Designing a nanobody against KaiB

KaiB is a bacterial circadian clock protein, and this version comes from Pseudomonadota. The site in question spans a helical face, a neighbouring strand and nearby loops.

The target sequence: MSKPEIFKFSLYVAGDAQNSVQAIANLTALCRLHLPDQHHIEIVDVFKYPARGLKDGIFLTPTLLKIAPQPVRKIIGTLSKTEAVLQALGLEEIPG

The starting nanobody: QVQLQESGGGLVQPGGSLRLSCAASGFPLSKYLTYWVRQAPGEGREWVSVITKKGDKIYYADSVKGRFTIARDNVKNTLYLLMDSLKSDDTAVYYCAAIYISDELFRVTYHWGQGTQVTVSS

In silico complex, binder last:
């Protein structure tokens, strides 16, 4: 009996700049389509919470950090290349 | 209950126009970052356009700039996408979405529609 794993993401953004809103839209769409009911998303604005970015080693925005399941993955950019993002997250093996 | 419902899709010839609507119920769009994405056959999902919570910033993907217009009517609680000069590569299912981000908890609440098909004849 297998249990679905919950993916935990933190997306680091810089205010409401275009790249930041693109990354937000892309992450939520990816999670809706590929991880329905299997995800938790945090969005951290580094202008409001710079200590979180420094703690997690985030020097560029937008940056996605997949915290769970292991291993931890970091993806820089707007997440616009869906297949590359899925591969980087370890999800490319799911197509049946 | 909370819902986003898209409408206005259909079959249209190249050069034609469509207006998509996304009616929200159970929550106010004015408190949300609201946007359109599309998914074409054989392609990944593509971000199309977004309007920020305050409505003071509007962004478009390069592929649709000058042809598409996003608008949000907070009184009718509806998001719109006016599509002009349609091309065959605009054929896709179009989804609307609304995202709320809590500053204090970083928590994301989002709502997503079921999509409306737009087909531009090739």
């Amino acid at each position: 009996m297998s249990k679905p794993e919950i993916f935990k993401f933190s997306l680091y953004v810089a205010g409401d700049a275009q790249n930041s809103v693109q990354a937000i839209a892309n992450l939520t769409a990816l999670c809706r389509l590929h991880l329905p009911d299997q995800h938790h998303i945090e969005i951290v604005d580094v202008f409001k919470y710079p200590a979180r970015g420094l703690k997690d080693g985030i020097f560029l925005t937008p940056t996605l950090l997949k915290i769970a399941p292991q291993p931890v993955r970091k993806i820089i950019g707007t997440l616009s290349k869906t297949e590359a993002v899925l591969q980087a997250l370890g999800l490319e093996e799911i197509p049946g | 209950q909370v819902q986003l419902q898209e409408s206005g899709g259909g079959l249209v010839q190249p050069g034609g126009s469509l207006r998509l609507s996304c009616a929200a119920s159970g929550f106010p769009l004015s408190k949300y970052l609201t946007y359109w994405v599309r998914q074409a056959p054989g392609e990944g999902r593509e971000w199309v356009s977004v309007i920020t919570k305050k409505g003071d910033k509007i962004y478009y993907a390069d592929s649709v700039k000058g042809r598409f217009t996003i608008a949000r009517d907070n009184v009718k609680n509806t998001l719109y996408l006016l599509m002009d000069s349609l091309k065959s590569d605009d054929t896709a299912v179009y989804y609307c979405a609304a995202i709320y981000i809590s500053d204090e908890l970083f928590r994301v609440t989002y709502h997503w529609g079921q999509g409306t098909q737009v087909t531009v004849s090739s």

All structures and outcomes are computed rather than measured, with a model's score for the interface judging each effect on binding. Residues are numbered sequentially along each chain, not by an antibody scheme. Each mutant is built on and compared with the working design, the best one so far.

1. What happens with D to P at position 103, where the CDR3 aspartate forms a salt bridge with target K48 and a backbone hydrogen bond to target Y49? The score hardly moves, so D103 stays. Proline gives up the salt bridge but keeps the hydrogen bond, which suggests that the charge pair adds little here.

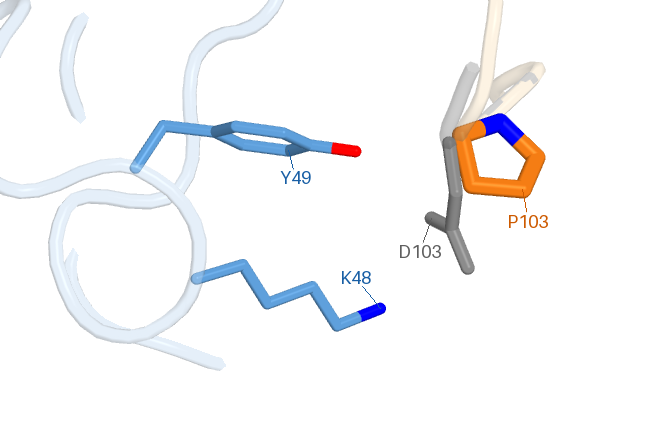
D to P at position 103, with the old side chain in gray, the new one in orange, and target K48 and Y49 in blue. These views use one predicted model apiece and draw its polar contacts as dashes; a bond that most other predictions lack is treated as absent in the text.

2. Binder I101, also in CDR3, rests against target I43, so what does I to W at position 101 do? It brings neither predicted gain nor loss and is set aside. Tryptophan reaches target I24 as well as I43, while binder D103 settles against target K48 and binder R45 leaves target L33. There is apparently room for a large ring but little reward for it.

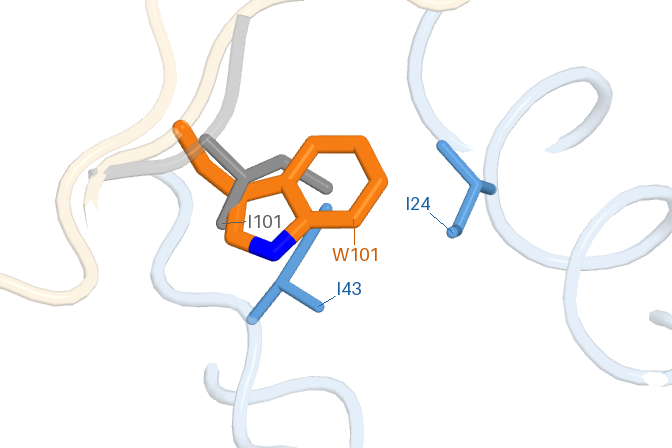
I to W at position 101, beside target I24 and I43.

3. How does a mutant fare with L to S at position 33, F to G at position 106, T to P at position 109 and Y to D at position 110? Binder L33 touches target V21 and I24, and binder T109 has no steady partner. Binder F106 lies against target E42, V44 and Y49 and shares a backbone hydrogen bond with I43, while binder Y110 touches target T28 and H39, hydrogen bonding to the latter. The predicted loss is large. No reliable complex emerges, and no single swap can be blamed.

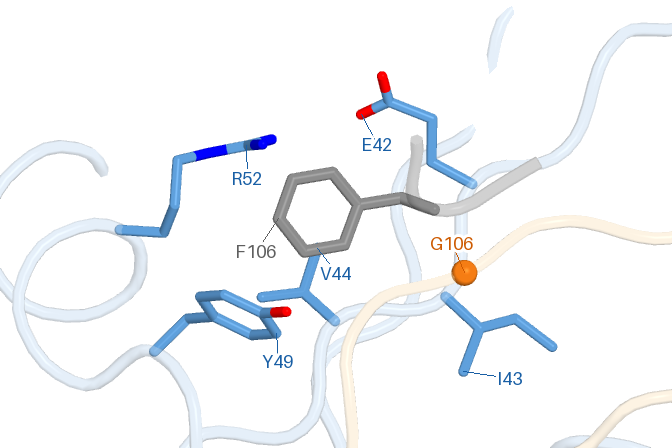
F to G at position 106, overlaid on the working design's pose near target E42, I43, V44 and Y49.

4. What about T to H at position 52, where the CDR2 threonine sits against target D16? This mutant is far inferior by the score, and its placement on KaiB is uncertain. The histidine ring may be too bulky for the space beside that target loop.

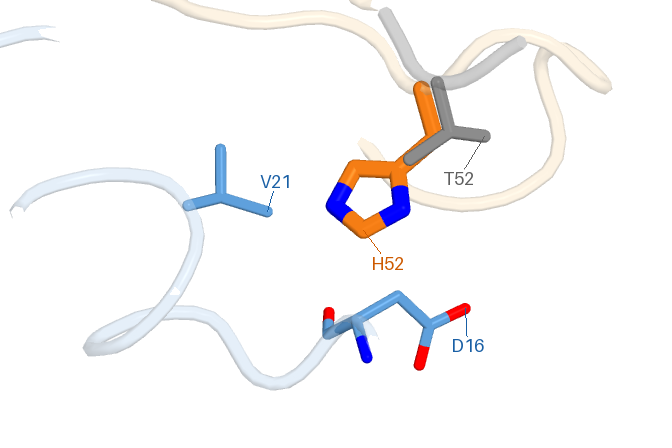
T to H at position 52, with target D16 and V21.

5. How does I to T at position 101 compare, given the isoleucine's contact with target I43? It comes out about level, and isoleucine stays. Threonine only grazes I43. With both a larger and a smaller residue tolerated, this position seems undemanding.

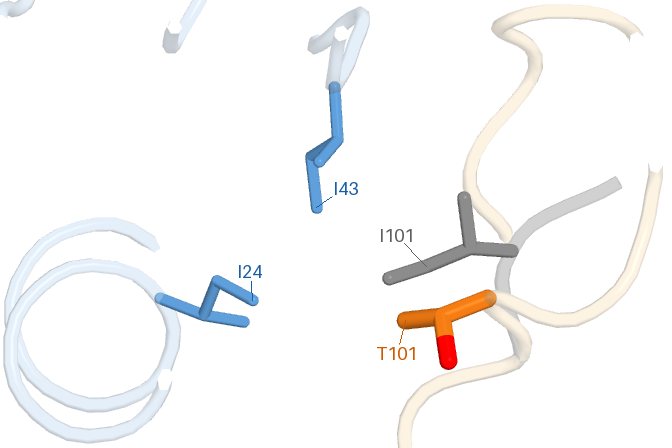
I to T at position 101, near target I24 and I43.

6. In CDR1, Y35 leans on target A25 and hydrogen bonds to target T28, so what follows from Y to R at position 35? A large predicted loss follows, with no dependable binding geometry. A long, positive side chain probably suits this uncharged patch of helix poorly, since burying a charge without a partner is costly.

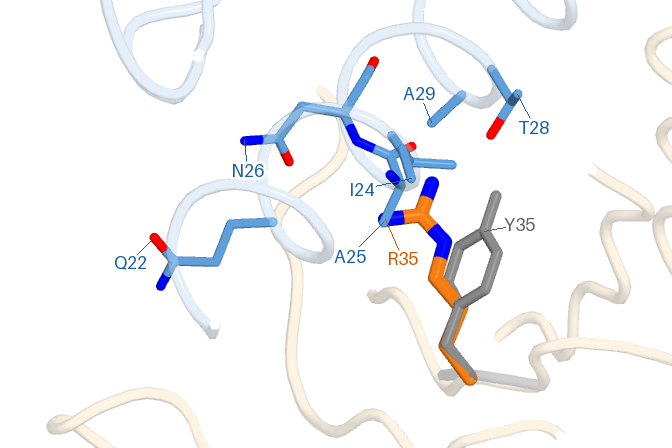
Y to R at position 35, overlaid on the working design's pose near target A25, T28 and A29.

7. What comes of V to F at position 108, where the CDR3 valine nestles against target I41 and I43? The mutant is inferior by the score and cannot be placed with confidence. Both side chains are hydrophobic, so size or shape is the likelier problem against this strand.

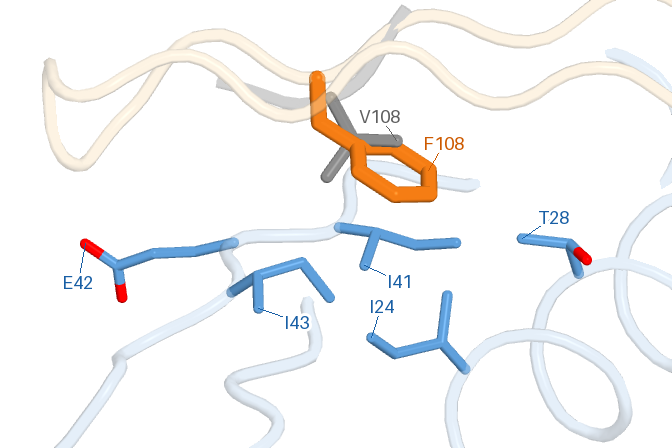
V to F at position 108, with target I24, T28, I41 and I43.

8. And I in place of a ring, F to I at position 106, where phenylalanine covers target E42, V44 and Y49 and pairs its backbone with I43? The result is a large predicted loss, without a trustworthy structure. Isoleucine branches close to the main chain, which might disturb that backbone pairing.

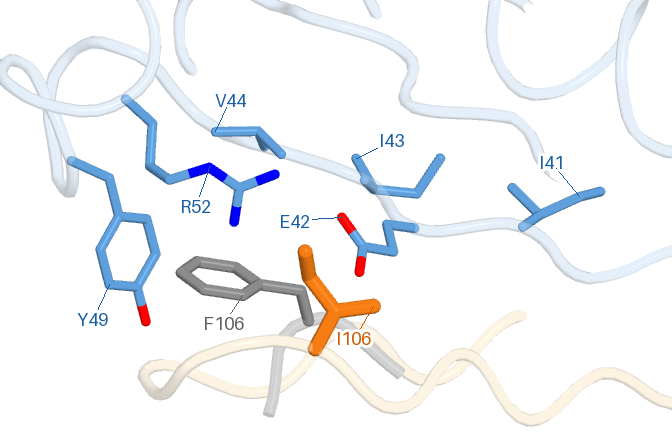
F to I at position 106, beside target E42, I43, V44 and Y49.

9. What is the effect of Y to F at position 35, which removes the hydroxyl from the ring that contacts target A25 and T28? The score is essentially unchanged, and the swap is not kept. Phenylalanine still meets A25 but cannot hydrogen bond to T28, so that bond looks dispensable.

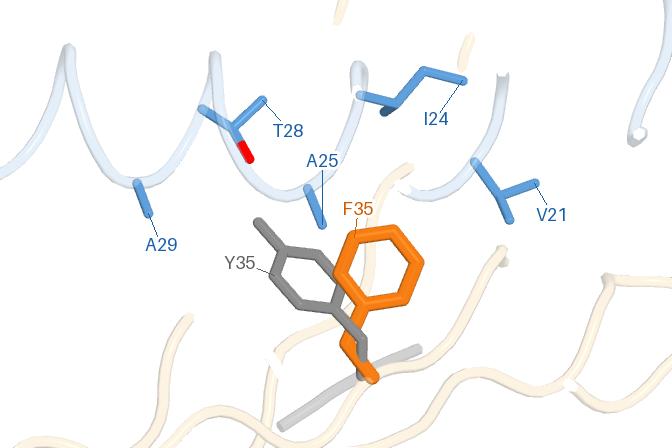
Y to F at position 35, facing target A25 and T28.

10. Binder Y110 lies against target T28 and H39 and hydrogen bonds to the histidine, so how does Y to L at position 110 do? By the score it is far inferior, and no clear binding arrangement appears. Leucine's side chain can make no polar interaction, which this part of the target may need.

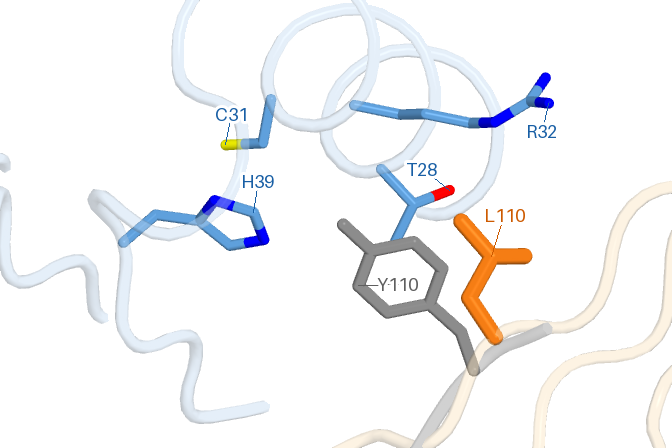
Y to L at position 110, with target T28, R32 and H39.

11. What does F to Y at position 106 bring, adding a hydroxyl to the ring that lies on target E42, V44 and Y49? It brings a large predicted loss. The complex is too uncertain for contacts to explain why, though the ring may sit where an extra polar group cannot be accommodated.

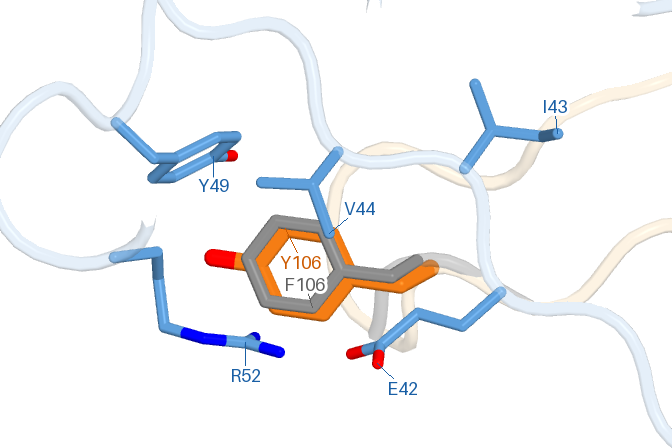
F to Y at position 106, near target E42, V44, Y49 and R52.

12. How about Y to N at position 35, replacing the ring that meets target A25 and T28 with a short amide? This is a predicted gain, and the mutant becomes the working design. Asparagine only brushes A25, but binder I99 now reaches that residue and binder Y60 gains a backbone hydrogen bond to target Q18. Binder R45 and Y110 lose their packing against target L33 and H39, respectively. A small, neutral residue here may let the nanobody settle better along the helix.

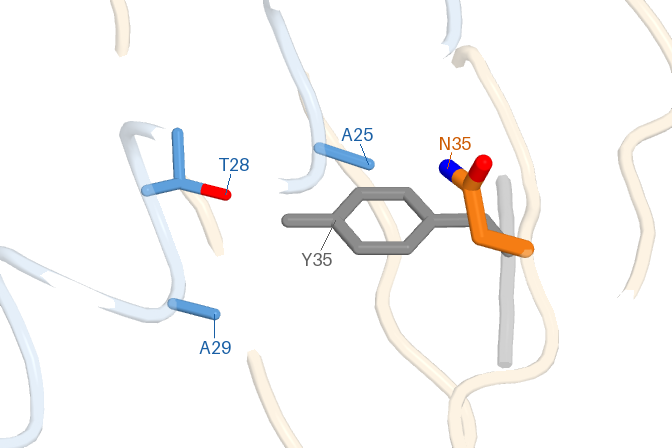
Y to N at position 35, with target A25, T28 and A29.

13. With binder Y110 now against target T28 and R32 and still hydrogen bonded to H39, what does Y to E at position 110 do? It proves inferior by the score. Glutamate makes only glancing contact with all three. Its charge complements R32, but its geometry apparently does not support a steady salt bridge.

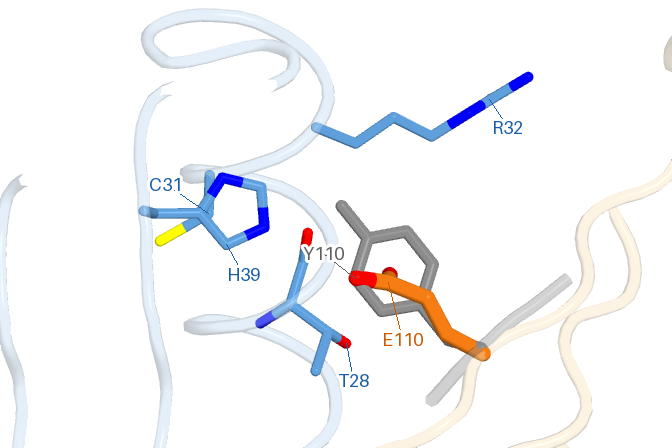
Y to E at position 110, beside target T28, R32 and H39.

14. What results from combining L to I at position 33, Y to N at position 59, R to K at position 107 and Y to F at position 110? Binder L33 touches target V21 and I24, and binder Y59 spans target A17, Q18 and V21 while hydrogen bonding to the D16 backbone. Binder R107 skims target H40 and I41, and binder Y110 meets target T28, R32 and H39. Together the swaps give a large predicted loss and no credible complex. Removing the broad contact at position 59 is one plausible cause, but it is not tested alone.

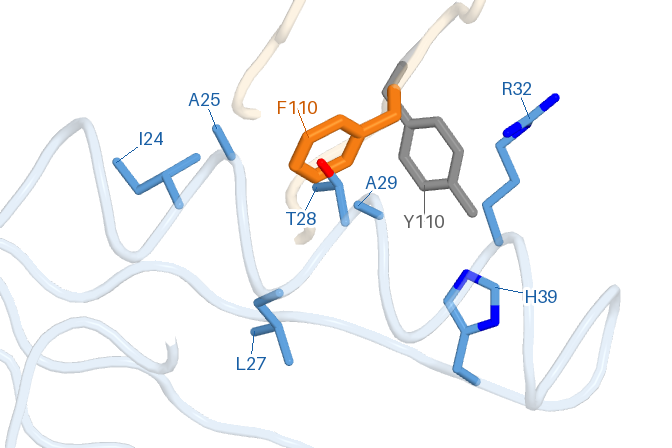
Y to F at position 110, overlaid on the working design's pose near target T28, R32 and H39.

15. What of Y to F at position 59, I to L at position 99, F to Y at position 106 and R to T at position 107? Binder Y59 and R107 have the contacts just described, binder I99 rests on target I24, A25 and T28, and binder F106 on target E42, I43 and Y49. The combination is far inferior by the score, with its position on KaiB unresolved. Tyrosine at 106 is a suspect, given mutant 11, although the other swaps may contribute.

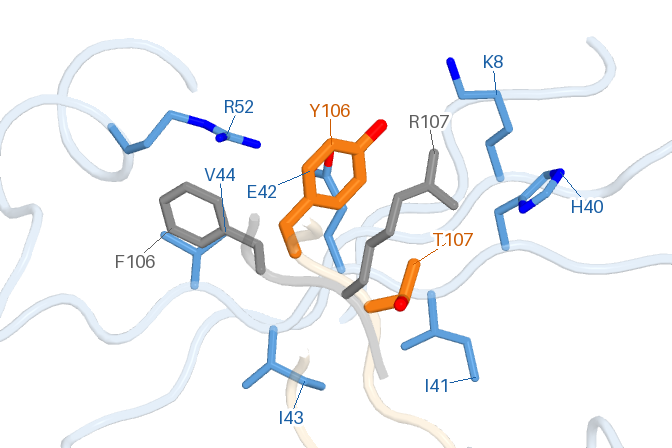
F to Y at position 106 and R to T at position 107, overlaid on the working design's pose near target H40, I41, E42 and I43.

16. Where does a mutant land with N to Y at position 35, K to R at position 57, F to G at position 106 and Y to D at position 110? Beforehand, binder N35 brushes target A25, K57 touches target D16, F106 lies along the target strand, and Y110 meets target T28, R32 and H39. It lands about even, so the working design stands. The restored tyrosine contacts target V21 and A25, arginine grazes D16, glycine keeps the backbone bond to target I43, and aspartate forms a salt bridge with R32. The contacts that binder Y60 and I99 gained in mutant 12 disappear, so helpful and harmful changes may be cancelling.

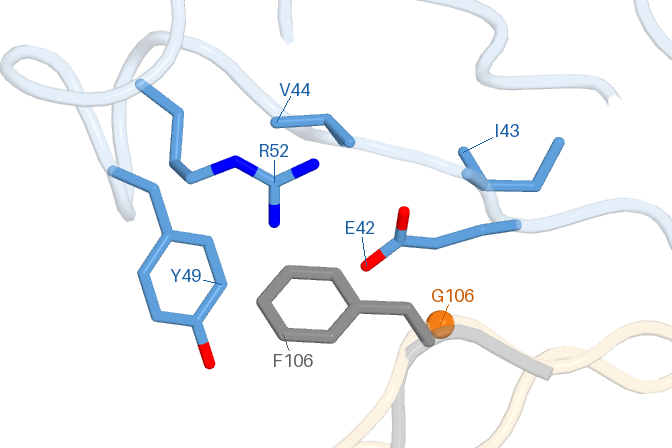
F to G at position 106, with target E42, I43, V44 and Y49.

17. What happens with L to S at position 33, K to R at position 57, I to K at position 58 and F to G at position 106? Binder L33 touches target V21 and I24, K57 touches target D16, I58 has no lasting contact, and F106 covers target E42, I43 and Y49. A large predicted loss results. With no reliable structure, contacts cannot show which swap is responsible, though serine at 33 also appears in mutant 3.

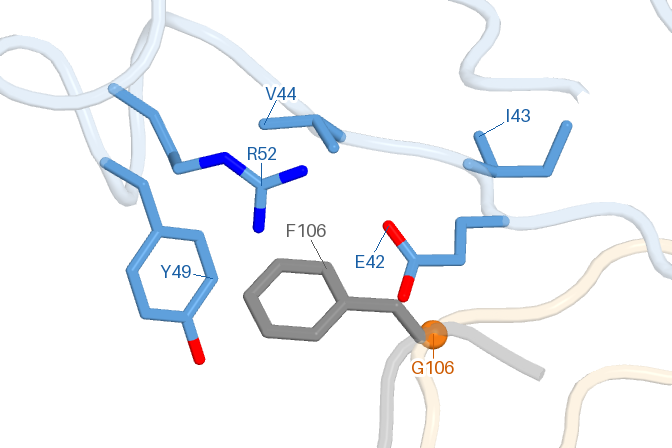
F to G at position 106, overlaid on the working design's pose beside target E42, I43 and Y49.

18. What does F to G at position 106 do alone, removing the ring from target E42, I43 and Y49? The mutant is superior by the score and becomes the working design. Glycine retains the backbone hydrogen bond with I43, while binder D103 loses its salt bridge to target K48. The main chain seems to be what matters, and glycine may let it fit the strand more easily than phenylalanine, isoleucine or tyrosine does. The loss in mutant 17 therefore depends on one or more of its other swaps.

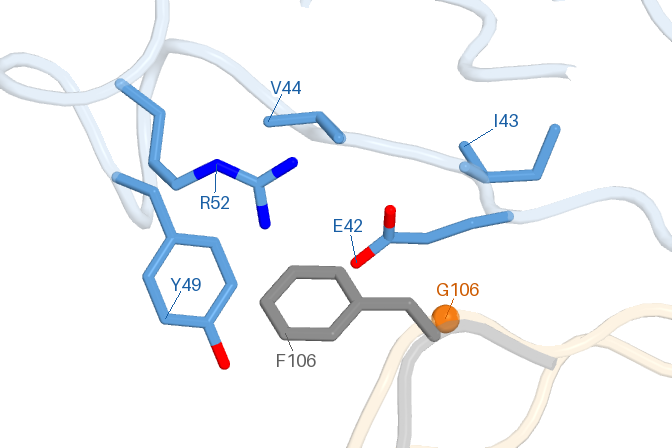
F to G at position 106, facing target E42, I43, Y49 and R52.

19. How do L to N at position 33, K to R at position 57, L to T at position 105 and Y to D at position 110 fare together? Binder L33 touches target V21 and I24, K57 now forms a salt bridge with target D16, L105 skims target E42 and I43, and Y110 meets target T28, R32 and H39. They yield a predicted gain, and all are kept. Binder N33, R57 and T105 only graze target V21, D16 and E42, respectively. Binder D110 rests on T28 and forms a salt bridge with R32, and binder D103 regains its bridge to target K48. These charge pairs may explain the gain, but no swap can be credited individually.

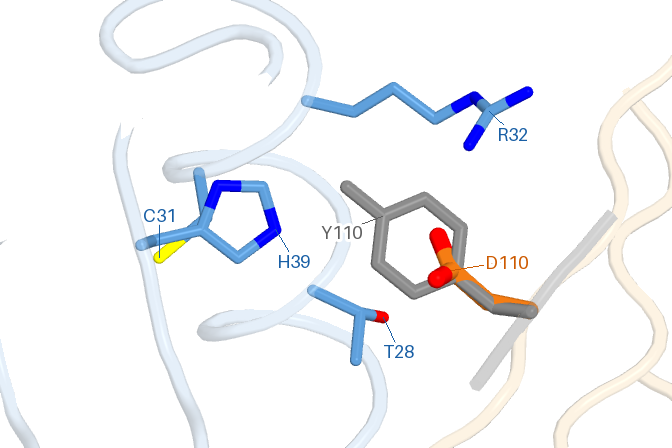
Y to D at position 110, with target T28, C31, R32 and H39.

Mutant 19 is the best design overall, far superior to the start by the score and with a confidently predicted interface. It differs from the start in carrying N33, N35, R57, T105, G106 and D110.

Its sequence: QVQLQESGGGLVQPGGSLRLSCAASGFPLSKYNTNWVRQAPGEGREWVSVITKKGDRIYYADSVKGRFTIARDNVKNTLYLLMDSLKSDDTAVYYCAAIYISDETGRVTDHWGQGTQVTVSS

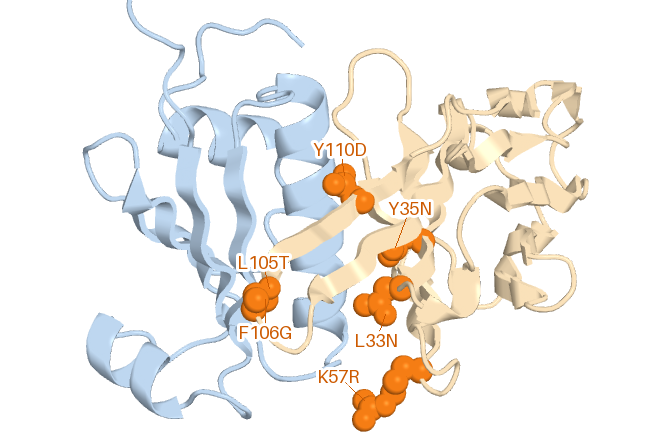
The whole final complex, with KaiB in pale blue, the nanobody in pale orange, and side chains that differ from the start as orange spheres.

What, then, does KaiB want from a binder? Along its helix and the adjoining loop, the predictions favor hydrophobic and aromatic cover: binder W47 on target Q18 and Q22, V50 on target V21, I99 on target I24, A25 and T28, and W112 on target A29 and R32. Binder Y59 and Y60 add hydrogen bonds to target D16 and Q18. Binder position 35 does best with a small, neutral amide.

Along the strand, they favor a compact valine at binder position 108 against target I41 and I43, and glycine at 106 for backbone pairing with I43. Binder positions 101 and 103 are more forgiving. Position 110 appears to need a well-placed polar group, either tyrosine reaching target H39 or, in the final combination, aspartate reaching target R32.

The predictions argue against arginine at binder position 35, histidine at 52, isoleucine or tyrosine at 106, phenylalanine at 108, and leucine or glutamate at 110. Overall, they favor side chains that fit the available space over those that add bulk.